The target is a response regulator from Terriglobus roseus, a protein with a CheY-like receiver domain, an AAA-type ATPase domain and a DNA-binding domain; the chain modelled here may be only one of these. The binder is a nanobody of 125 residues. Nobody has measured binding: every structure and every outcome below is computed by a structure prediction model.

Target sequence: MQFTGVRAFVVDDDVIVASTLAAILRLHGFAVRYYIDPTEALADALVDPPNLLVSDVIMPILSGIDLALQIKALCPDCKILLFSGQADTVDFVQDAQRVDANLHIMPKPMKPSMLLEVISQKLMQN

Starting design: QVQLQESGGGLVQAGGSLRLSCAASGRSIIYFDMGWFRQAPGKEREFVAAIDPSGLDIKYVDSVKGRFTISRDNSKNTVYLEMNSLKPEDTAVYYCGARRPGRGDMRPLDTYDYWGQGTQVTVSS

Structure prediction before any mutation:
Amino acid sequence: MQFTGVRAFVVDDDVIVASTLAAILRLHGFAVRYYIDPTEALADALVDPPNLLVSDVIMPILSGIDLALQIKALCPDCKILLFSGQADTVDFVQDAQRVDANLHIMPKPMKPSMLLEVISQKLMQN
Amino acid sequence: QVQLQESGGGLVQAGGSLRLSCAASGRSIIYFDMGWFRQAPGKEREFVAAIDPSGLDIKYVDSVKGRFTISRDNSKNTVYLEMNSLKPEDTAVYYCGARRPGRGDMRPLDTYDYWGQGTQVTVSS
Repeated sequence: MQFTGVRAFVVDDDVIVASTLAAILRLHGFAVRYYIDPTEALADALVDPPNLLVSDVIMPILSGIDLALQIKALCPDCKILLFSGQADTVDFVQDAQRVDANLHIMPKPMKPSMLLEVISQKLMQN
Repeated sequence: QVQLQESGGGLVQAGGSLRLSCAASGRSIIYFDMGWFRQAPGKEREFVAAIDPSGLDIKYVDSVKGRFTISRDNSKNTVYLEMNSLKPEDTAVYYCGARRPGRGDMRPLDTYDYWGQGTQVTVSS
């Protein structure tokens, strides 16, 4: 499955996790930038927003939910995938859905093949 | 804030092998894309190979594919360039570079912020 021309931001404060996920997406045709600092991701999105954001929820300074909401305000067509540990999903889901019902928070961990299938389904949605 | 020092250069006959090392200090290389570049006399510094923090995103210039291998050992804070089947046109000063990761294409010279002093590789015919 190839996603040539689709620009993705990957955001996770663990550099090995972020770089590994970015490498996997690049193998499937994505043009990927990744960030360990969500404020840098937001700054770059203000200049050139991505088609897809894949982000951890729990990060220092700026949560993945807040990052996603700000990027969606800039680019409403951007597809958002957020990851969180199962113990912290309910309140985050409700807070995110008050602002944008299309935000999805997914449990960690997830196999790369399942992640790619979810991304494929999201990119086909409008 | 990262210092880089190359070693392992020298004189070798065509067909021979060398292994270059780039030892880093000051900061862990897990926070950098790492690259090797080379500069022959009278020419501009050119891209040779690069590797990202995960070790999964690796690039080579076409002229070295199949002959050179870049690798990283995060525990030793060191990046390597294994050079096999050396040719006279591989003669150059080899430089190790480090840059902020995650910014796409690792080949452009001007995206690298930190450089070593270089190590001379000379391949005789």

Residues are numbered sequentially along each chain as shown, not by an antibody scheme.

In the starting model, all three CDRs of the binder touch the target. In CDR1, Ile30 packs against target Val15, and Tyr31 against target Val15 and Ile36. In CDR2, Pro53 sits on target Val15 and Ser19, Ser54 hydrogen-bonds through its backbone to target Ser19 and also packs on Ser19 and Thr20, Leu56 rests on target Thr20 and Ala23, and Asp57 forms a salt bridge with target Arg26. In CDR3, Arg100 and Arg103 both pair with target Glu40. Arg103 also hydrogen-bonds to the backbone of target Tyr34 and packs on Tyr35, Pro101 packs on Tyr34, and Gly102 shares a backbone-to-backbone hydrogen bond with Tyr34. This design is the first template.

## Design 1: Phe32Tyr

The mutation is Phe32Tyr, in CDR1. Binding of the binder after Phe32Tyr is predicted to be on par with that of the template, which stays in place. Phe32 has no steady contact with the target, and neither does Tyr32. The change adds a hydroxyl to an aromatic ring that the interface doesn't use, which probably explains why so little happens.

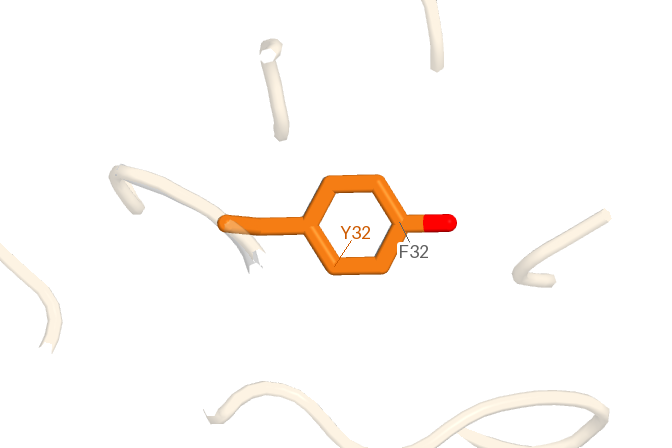
Close-up of Phe32Tyr, with the old side chain in gray and the new one in orange; target residues would be blue, but none is close enough to be drawn. Throughout, dashed lines are the polar contacts of just the one model drawn; the text counts only contacts that most of the models share.

## Design 2: Arg100Asp and Gly102Ile

Two CDR3 mutations go in together: Arg100Asp and Gly102Ile. In the binder, compared with the template, the pair produces much looser predicted binding, and the template is kept. Arg100 had a salt bridge with target Glu40, and Gly102 a backbone hydrogen bond with target Tyr34. The model now finds no placement it trusts, so there are no new contacts to read. Asp100 would set a negative charge near an acidic residue, a likely problem, but the pair can't be split from this result.

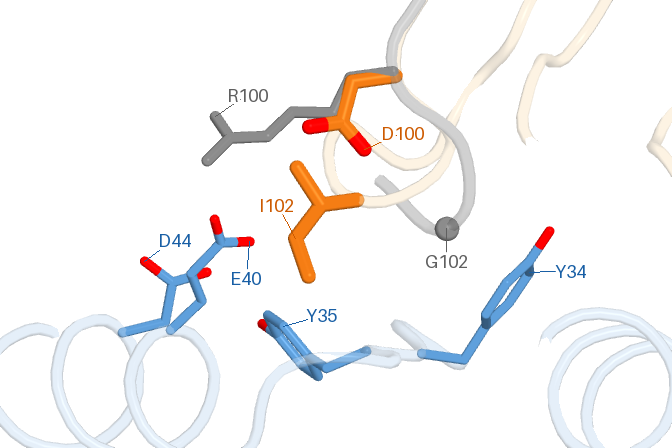
Close-up of Arg100Asp and Gly102Ile, laid onto the earlier design's pose, with target Tyr34, Tyr35, Glu40 and Asp44.

## Design 3: Tyr31Phe and Ser54Gly

The mutations are Tyr31Phe in CDR1 and Ser54Gly in CDR2. Tyr31Phe with Ser54Gly on the binder: predicted binding down vs. the template, which is retained. Phe31 still packs on target Ile36 but loses Val15. Gly54 gives up the backbone hydrogen bond to target Ser19 and the packing on Ser19 and Thr20, leaving only faint contact with Ile16 and Ser19. Nearby, Pro53 no longer packs on Ser19, while Ile30 gains Ile16. Glycine has no side chain to pack with, which may contribute, though the two changes are not separated.

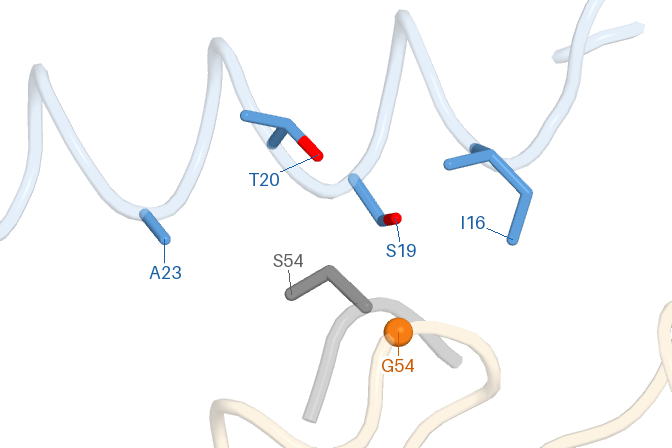
Close-up of Ser54Gly, with target Ile16, Ser19, Thr20 and Ala23.

## Design 4: Tyr31Leu

This design carries a single mutation, Tyr31Leu. Computed Tyr31Leu vs. the template; predicted outcome negative for binding, so the template doesn't change. Tyr31 packed on target Val15 and Ile36; Leu31 keeps only a marginal touch on Val15. Ile30 next door picks up Ile16, which doesn't make up the difference in the prediction. Leucine is greasy enough for this patch, but it is smaller than tyrosine and lacks the flat ring, and that probably costs it the contact.

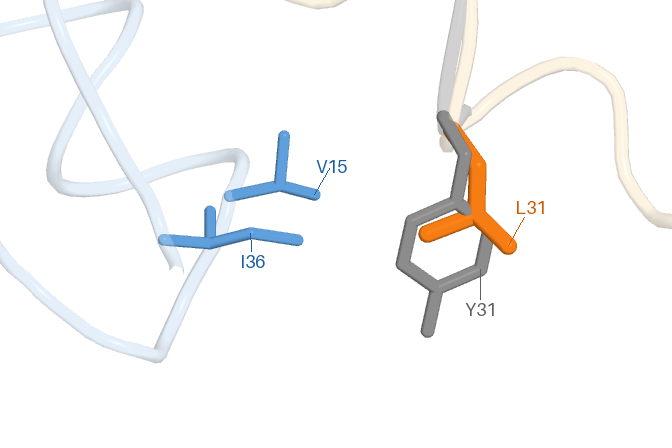
Close-up of Tyr31Leu, with target Val15 and Ile36.

## Design 5: Leu56Ile and Arg100Tyr

The mutations are Leu56Ile in CDR2 and Arg100Tyr in CDR3. Binding of the binder after Leu56Ile and Arg100Tyr is predicted to be far worse than that of the template, which stands. Leu56 had packed on target Thr20 and Ala23, and Arg100 had paired with target Glu40. With both changed, the modelled complex is no longer reliable enough to give contacts. Tyr100 lacks the positive charge for a salt bridge with Glu40, a plausible part of the loss; how much the subtler Leu56Ile adds is unknown.

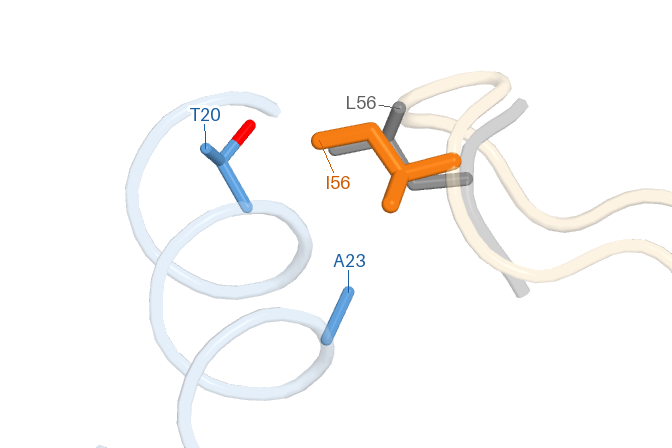
Close-up of Leu56Ile, with target Thr20 and Ala23.

## Design 6: Leu56Asp

Position 56 changes alone here, by Leu56Asp. In the binder, compared with the template, Leu56Asp produces much looser predicted binding, and the template remains. The leucine packed on target Thr20 and Ala23. With aspartate there, the model can't place the binder with any confidence. The likely reason is that a charged side chain is a poor substitute for a greasy one in a packing contact, especially against Ala23. As a single mutation, this ties the large predicted loss to position 56 itself.

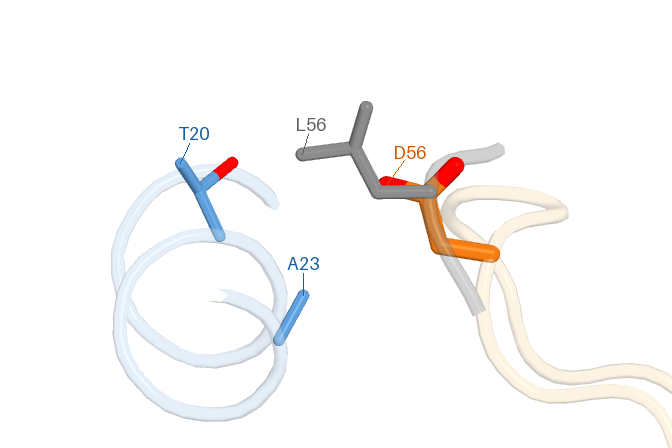
Close-up of Leu56Asp, with target Thr20 and Ala23.

## Design 7: Phe32Tyr and Asp110Glu

Phe32Tyr returns, now alongside Asp110Glu in CDR3. Phe32Tyr with Asp110Glu on the binder: predicted binding flat vs. the template, which is not replaced. Neither position has a steady target contact before or after. Asp110Glu keeps the negative charge and only lengthens the side chain, so a small effect away from the interface is unsurprising. Since Phe32Tyr alone was also flat, Asp110Glu appears to add little.

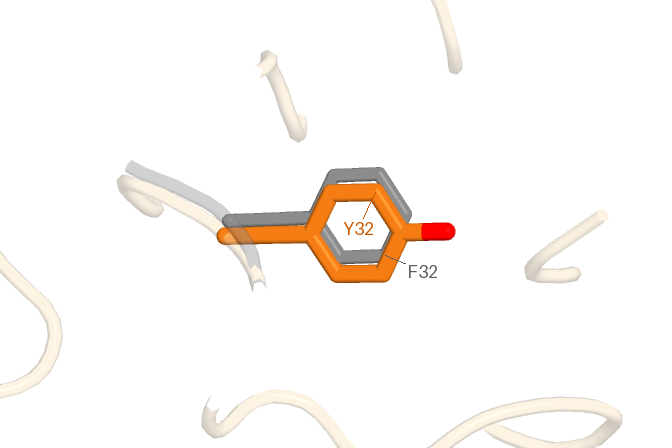
Close-up of Phe32Tyr, with no target residue close enough to be drawn.

## Design 8: Arg100Lys and Gly102Ile

The CDR3 mutations are Arg100Lys and Gly102Ile. Computed Arg100Lys with Gly102Ile vs. the template; predicted outcome strongly negative for binding, and the template holds. Lys100 keeps the positive charge that Arg100 used to pair with target Glu40, yet the model again loses a dependable pose. That shifts suspicion toward Gly102Ile, where a bulky side chain may crowd the spot at which Gly102 met the backbone of target Tyr34. It remains a suspicion, because Gly102Ile is never tried alone.

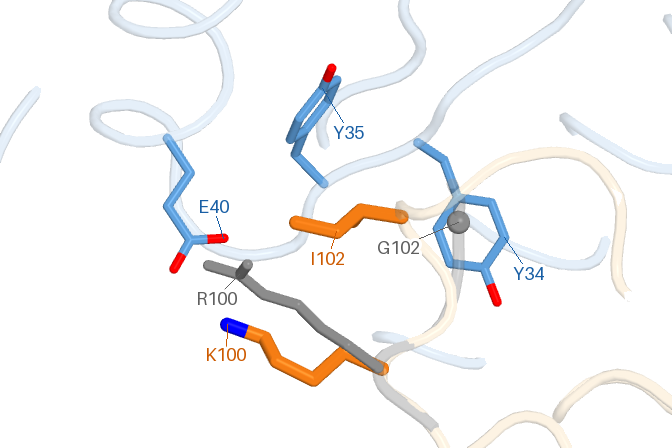
Close-up of Arg100Lys and Gly102Ile, laid onto the earlier design's pose, with target Tyr34, Tyr35 and Glu40.

## Design 9: Asp57Glu and Gly102Phe

The mutations are Asp57Glu in CDR2 and Gly102Phe in CDR3. Binding of the binder after Asp57Glu and Gly102Phe is predicted to be far worse than that of the template, which is kept. Asp57 made a salt bridge with target Arg26, and Glu57 has the same charge on a longer side chain. Gly102 gives way to a large aromatic residue beside target Tyr34. No trustworthy interface comes out. The added bulk at 102 is the more drastic change and perhaps the more harmful, but the two are not tested apart.

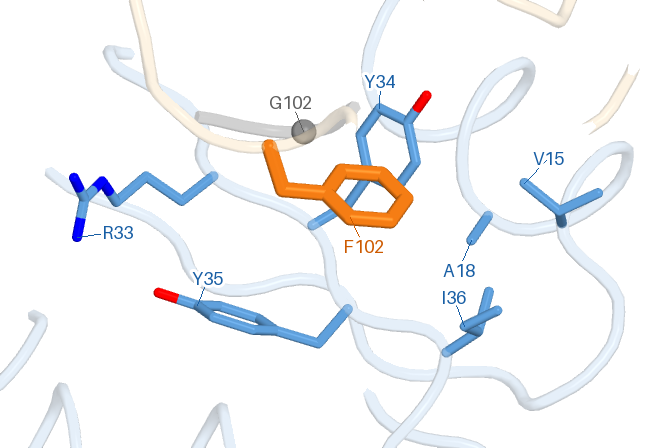
Close-up of Gly102Phe, laid onto the earlier design's pose, with target Val15, Ala18, Arg33, Tyr34, Tyr35 and Ile36.

## Design 10: Arg103Met

The mutation is Arg103Met, in CDR3. In the binder, compared with the template, Arg103Met produces equivalent predicted binding, so the template continues. On paper Arg103 is busy: a salt bridge with target Glu40, a hydrogen bond to the backbone of Tyr34, and packing on Tyr35. Met103 has no charge and only grazes target Arg33. The contacts would suggest a loss that the ranking doesn't show, so Arg103 seems to matter less than its contacts imply.

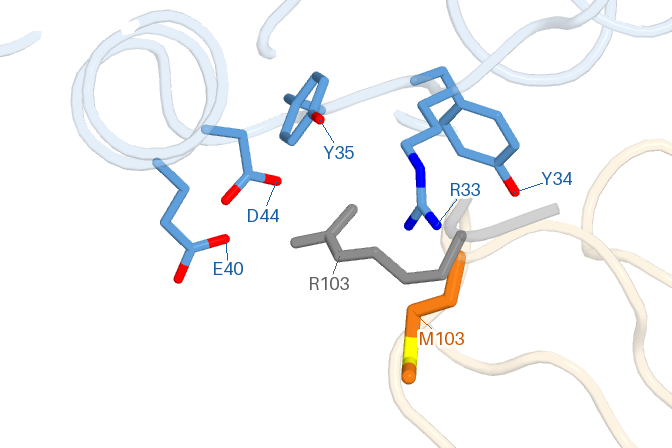
Close-up of Arg103Met, with target Arg33, Tyr34, Tyr35, Glu40 and Asp44.

## Design 11: Leu56Phe and Arg103Thr

The mutations are Leu56Phe in CDR2 and Arg103Thr in CDR3. Leu56Phe with Arg103Thr on the binder: predicted binding far down vs. the template, which is unchanged. Leu56 had packed on target Thr20 and Ala23; Arg103 had its contacts with Glu40, Tyr34 and Tyr35. The model offers no believable pose for the pair. Phe56 is still greasy but larger, and may not fit where leucine did. Arg103Met was tolerated, which hints at position 56, though Thr103 is a different residue and is not isolated.

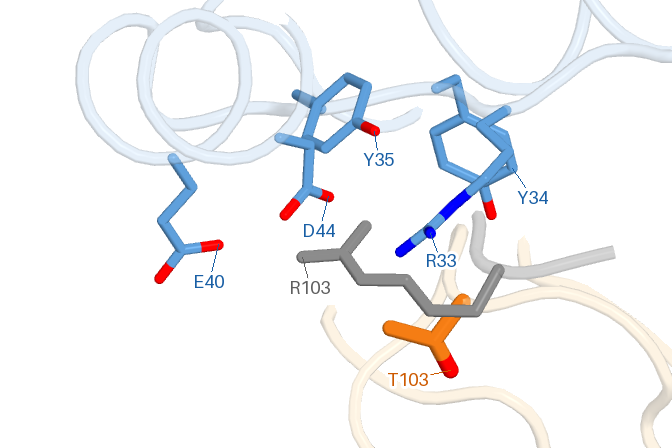
Close-up of Arg103Thr, with target Arg33, Tyr34, Tyr35, Glu40 and Asp44.

## Design 12: Asp52Pro and Asp57Thr

Both mutations fall in CDR2: Asp52Pro and Asp57Thr. Computed Asp52Pro with Asp57Thr vs. the template; predicted outcome strongly negative for binding, and the template stays. Asp52 made only slight contact with target Ser19, while Asp57 held the salt bridge with target Arg26. Thr57 has no charge to offer Arg26, a likely cost. Proline can also disturb a loop's backbone, so the blame can't be assigned, and the model gives no firm pose to examine.

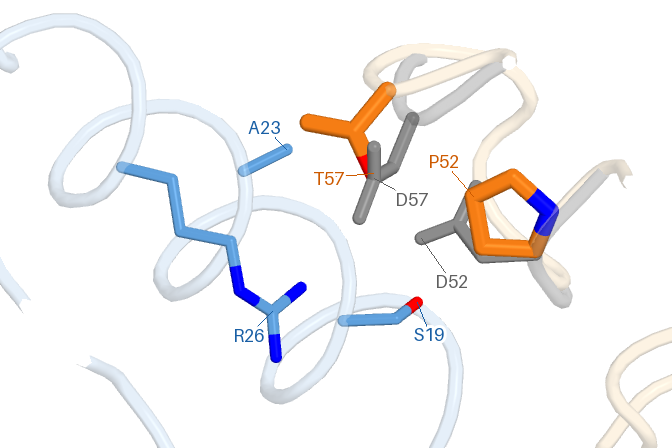
Close-up of Asp52Pro and Asp57Thr, laid onto the earlier design's pose, with target Ser19, Ala23 and Arg26.

## Design 13: Leu109Glu

The mutation is Leu109Glu, late in CDR3. Binding of the binder after Leu109Glu is predicted to be on par with that of the template, which carries on. This swaps a greasy side chain for a charged one, yet neither Leu109 nor Glu109 makes a steady contact with the target. Distance from the interface is the probable reason for the flat result.

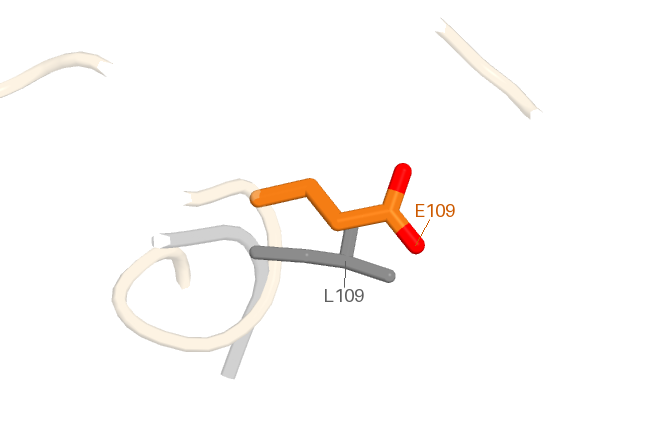
Close-up of Leu109Glu, with no target residue close enough to be drawn.

## Design 14: Ser54Gln

The mutation is Ser54Gln, in CDR2. In the binder, compared with the template, Ser54Gln produces much tighter predicted binding, and this design becomes the new template. Gln54 hydrogen-bonds to target Ser19 and packs on Ile16, and the whole pose shifts. Asp52 gains hydrogen bonds to target Ser19 and Tyr34 and packs on Tyr34. In exchange, Ile30 loses Val15, and Tyr31 loses Val15 and Ile36. Glutamine is longer than serine and still polar, which may help it reach both Ile16 and Ser19, but with contacts both won and lost, the size of the gain isn't fully explained.

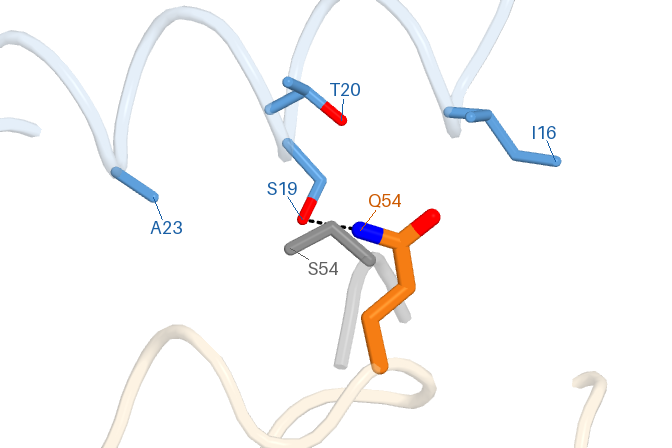
Close-up of Ser54Gln, with target Ile16, Ser19, Thr20 and Ala23.

## Design 15: Gln54Ser and Arg99Gln

Gln54Ser restores the original serine in CDR2, and Arg99Gln is new, at the start of CDR3. Gln54Ser with Arg99Gln on the binder: predicted binding up vs. the template, and this design takes over as the template. The pose shifts again. Ser54 recovers its backbone hydrogen bond to target Ser19 and its packing on Ser19 and Thr20. Tyr31 regains Val15, Ile30 packs on Ile16, and Asp33 hydrogen-bonds to Tyr34, while Asp52 loses its contacts with Ser19 and Tyr34. Gln54Ser alone would simply give back the starting design, which ranks far below the template, so the gain depends on Arg99Gln. Yet residue 99 has no steady target contact before or after, and the contacts don't say how it helps.

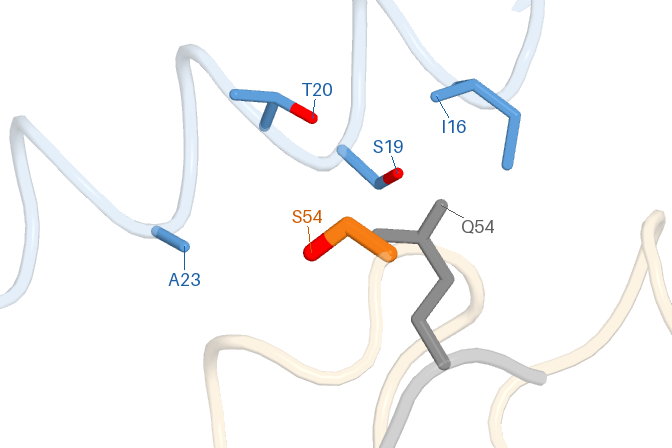
Close-up of Gln54Ser, with target Ile16, Ser19, Thr20 and Ala23.

## Design 16: Asp33Ser

The mutation is Asp33Ser, in CDR1. Computed Asp33Ser vs. the template; predicted outcome negative for binding, so the template from design 15 is kept. Asp33 both hydrogen-bonds to target Tyr34 and packs on it; Ser33 keeps the hydrogen bond but not the packing. Ile30 also loses Ile16, while Gly104 gains a backbone hydrogen bond to target Arg26. Serine is smaller than aspartate, which probably accounts for the lost packing on Tyr34.

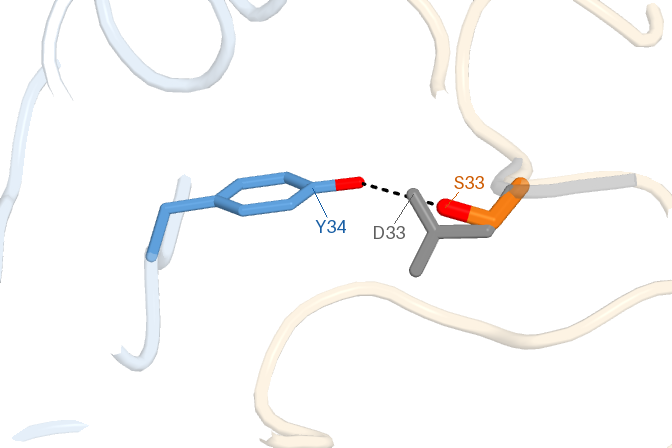
Close-up of Asp33Ser, with target Tyr34.

## Final design

The best design overall is design 15. It differs from the starting design only by Arg99Gln, and its predicted binding is far better.

Final design: QVQLQESGGGLVQAGGSLRLSCAASGRSIIYFDMGWFRQAPGKEREFVAAIDPSGLDIKYVDSVKGRFTISRDNSKNTVYLEMNSLKPEDTAVYYCGAQRPGRGDMRPLDTYDYWGQGTQVTVSS

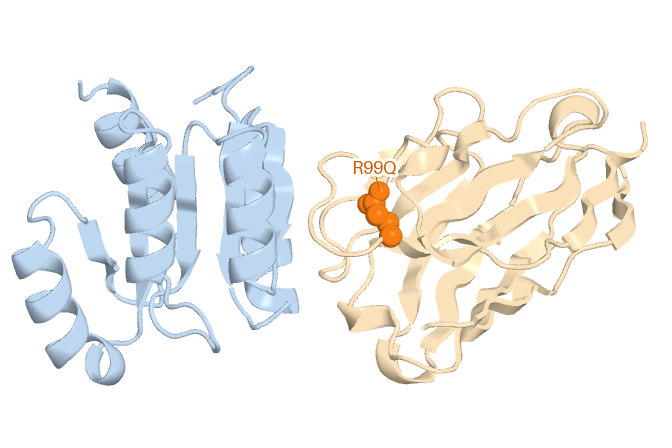
The whole final complex, with the target in pale blue, the binder in pale orange, and the side chain that differs from the start, at position 99, as orange spheres.

## What this target wants from a binder

The predictions favor a greasy CDR1 and CDR2 surface against target Val15, Ile16, Ser19, Thr20 and Ile36. Ile30, Tyr31 and Pro53 supply much of it. At position 31 they favor the full tyrosine: leucine alone is worse, and phenylalanine is worse in company with Ser54Gly. Position 56 favors leucine. Aspartate there is clearly harmful in the model, while isoleucine and phenylalanine fail only alongside other changes.

Polar contacts matter at chosen points. Position 54 suits a residue that can engage target Ser19, either serine through its backbone or glutamine; glycine looks poor, though it was paired with Tyr31Phe. Asp33 is favored over serine beside target Tyr34. Asp57 pairs with target Arg26 and is best left alone, although its replacements were never tested singly.

In CDR3, Gly102 is best kept small where it meets the backbone of target Tyr34. Every bulky replacement coincides with a large predicted loss, always with a partner mutation. Arg100 is less certain, since its changes were also paired and its salt bridge with target Glu40 is absent from the final interface. Arg103 can become methionine at no predicted cost.

Position 99 favors glutamine over arginine, for reasons the contacts don't reveal. Positions 32, 109 and 110 offer little leverage. The broader lesson is that a count of contacts can mislead in both directions: Arg103 has many and proves dispensable in the model, while residue 99 has none and makes the largest lasting difference.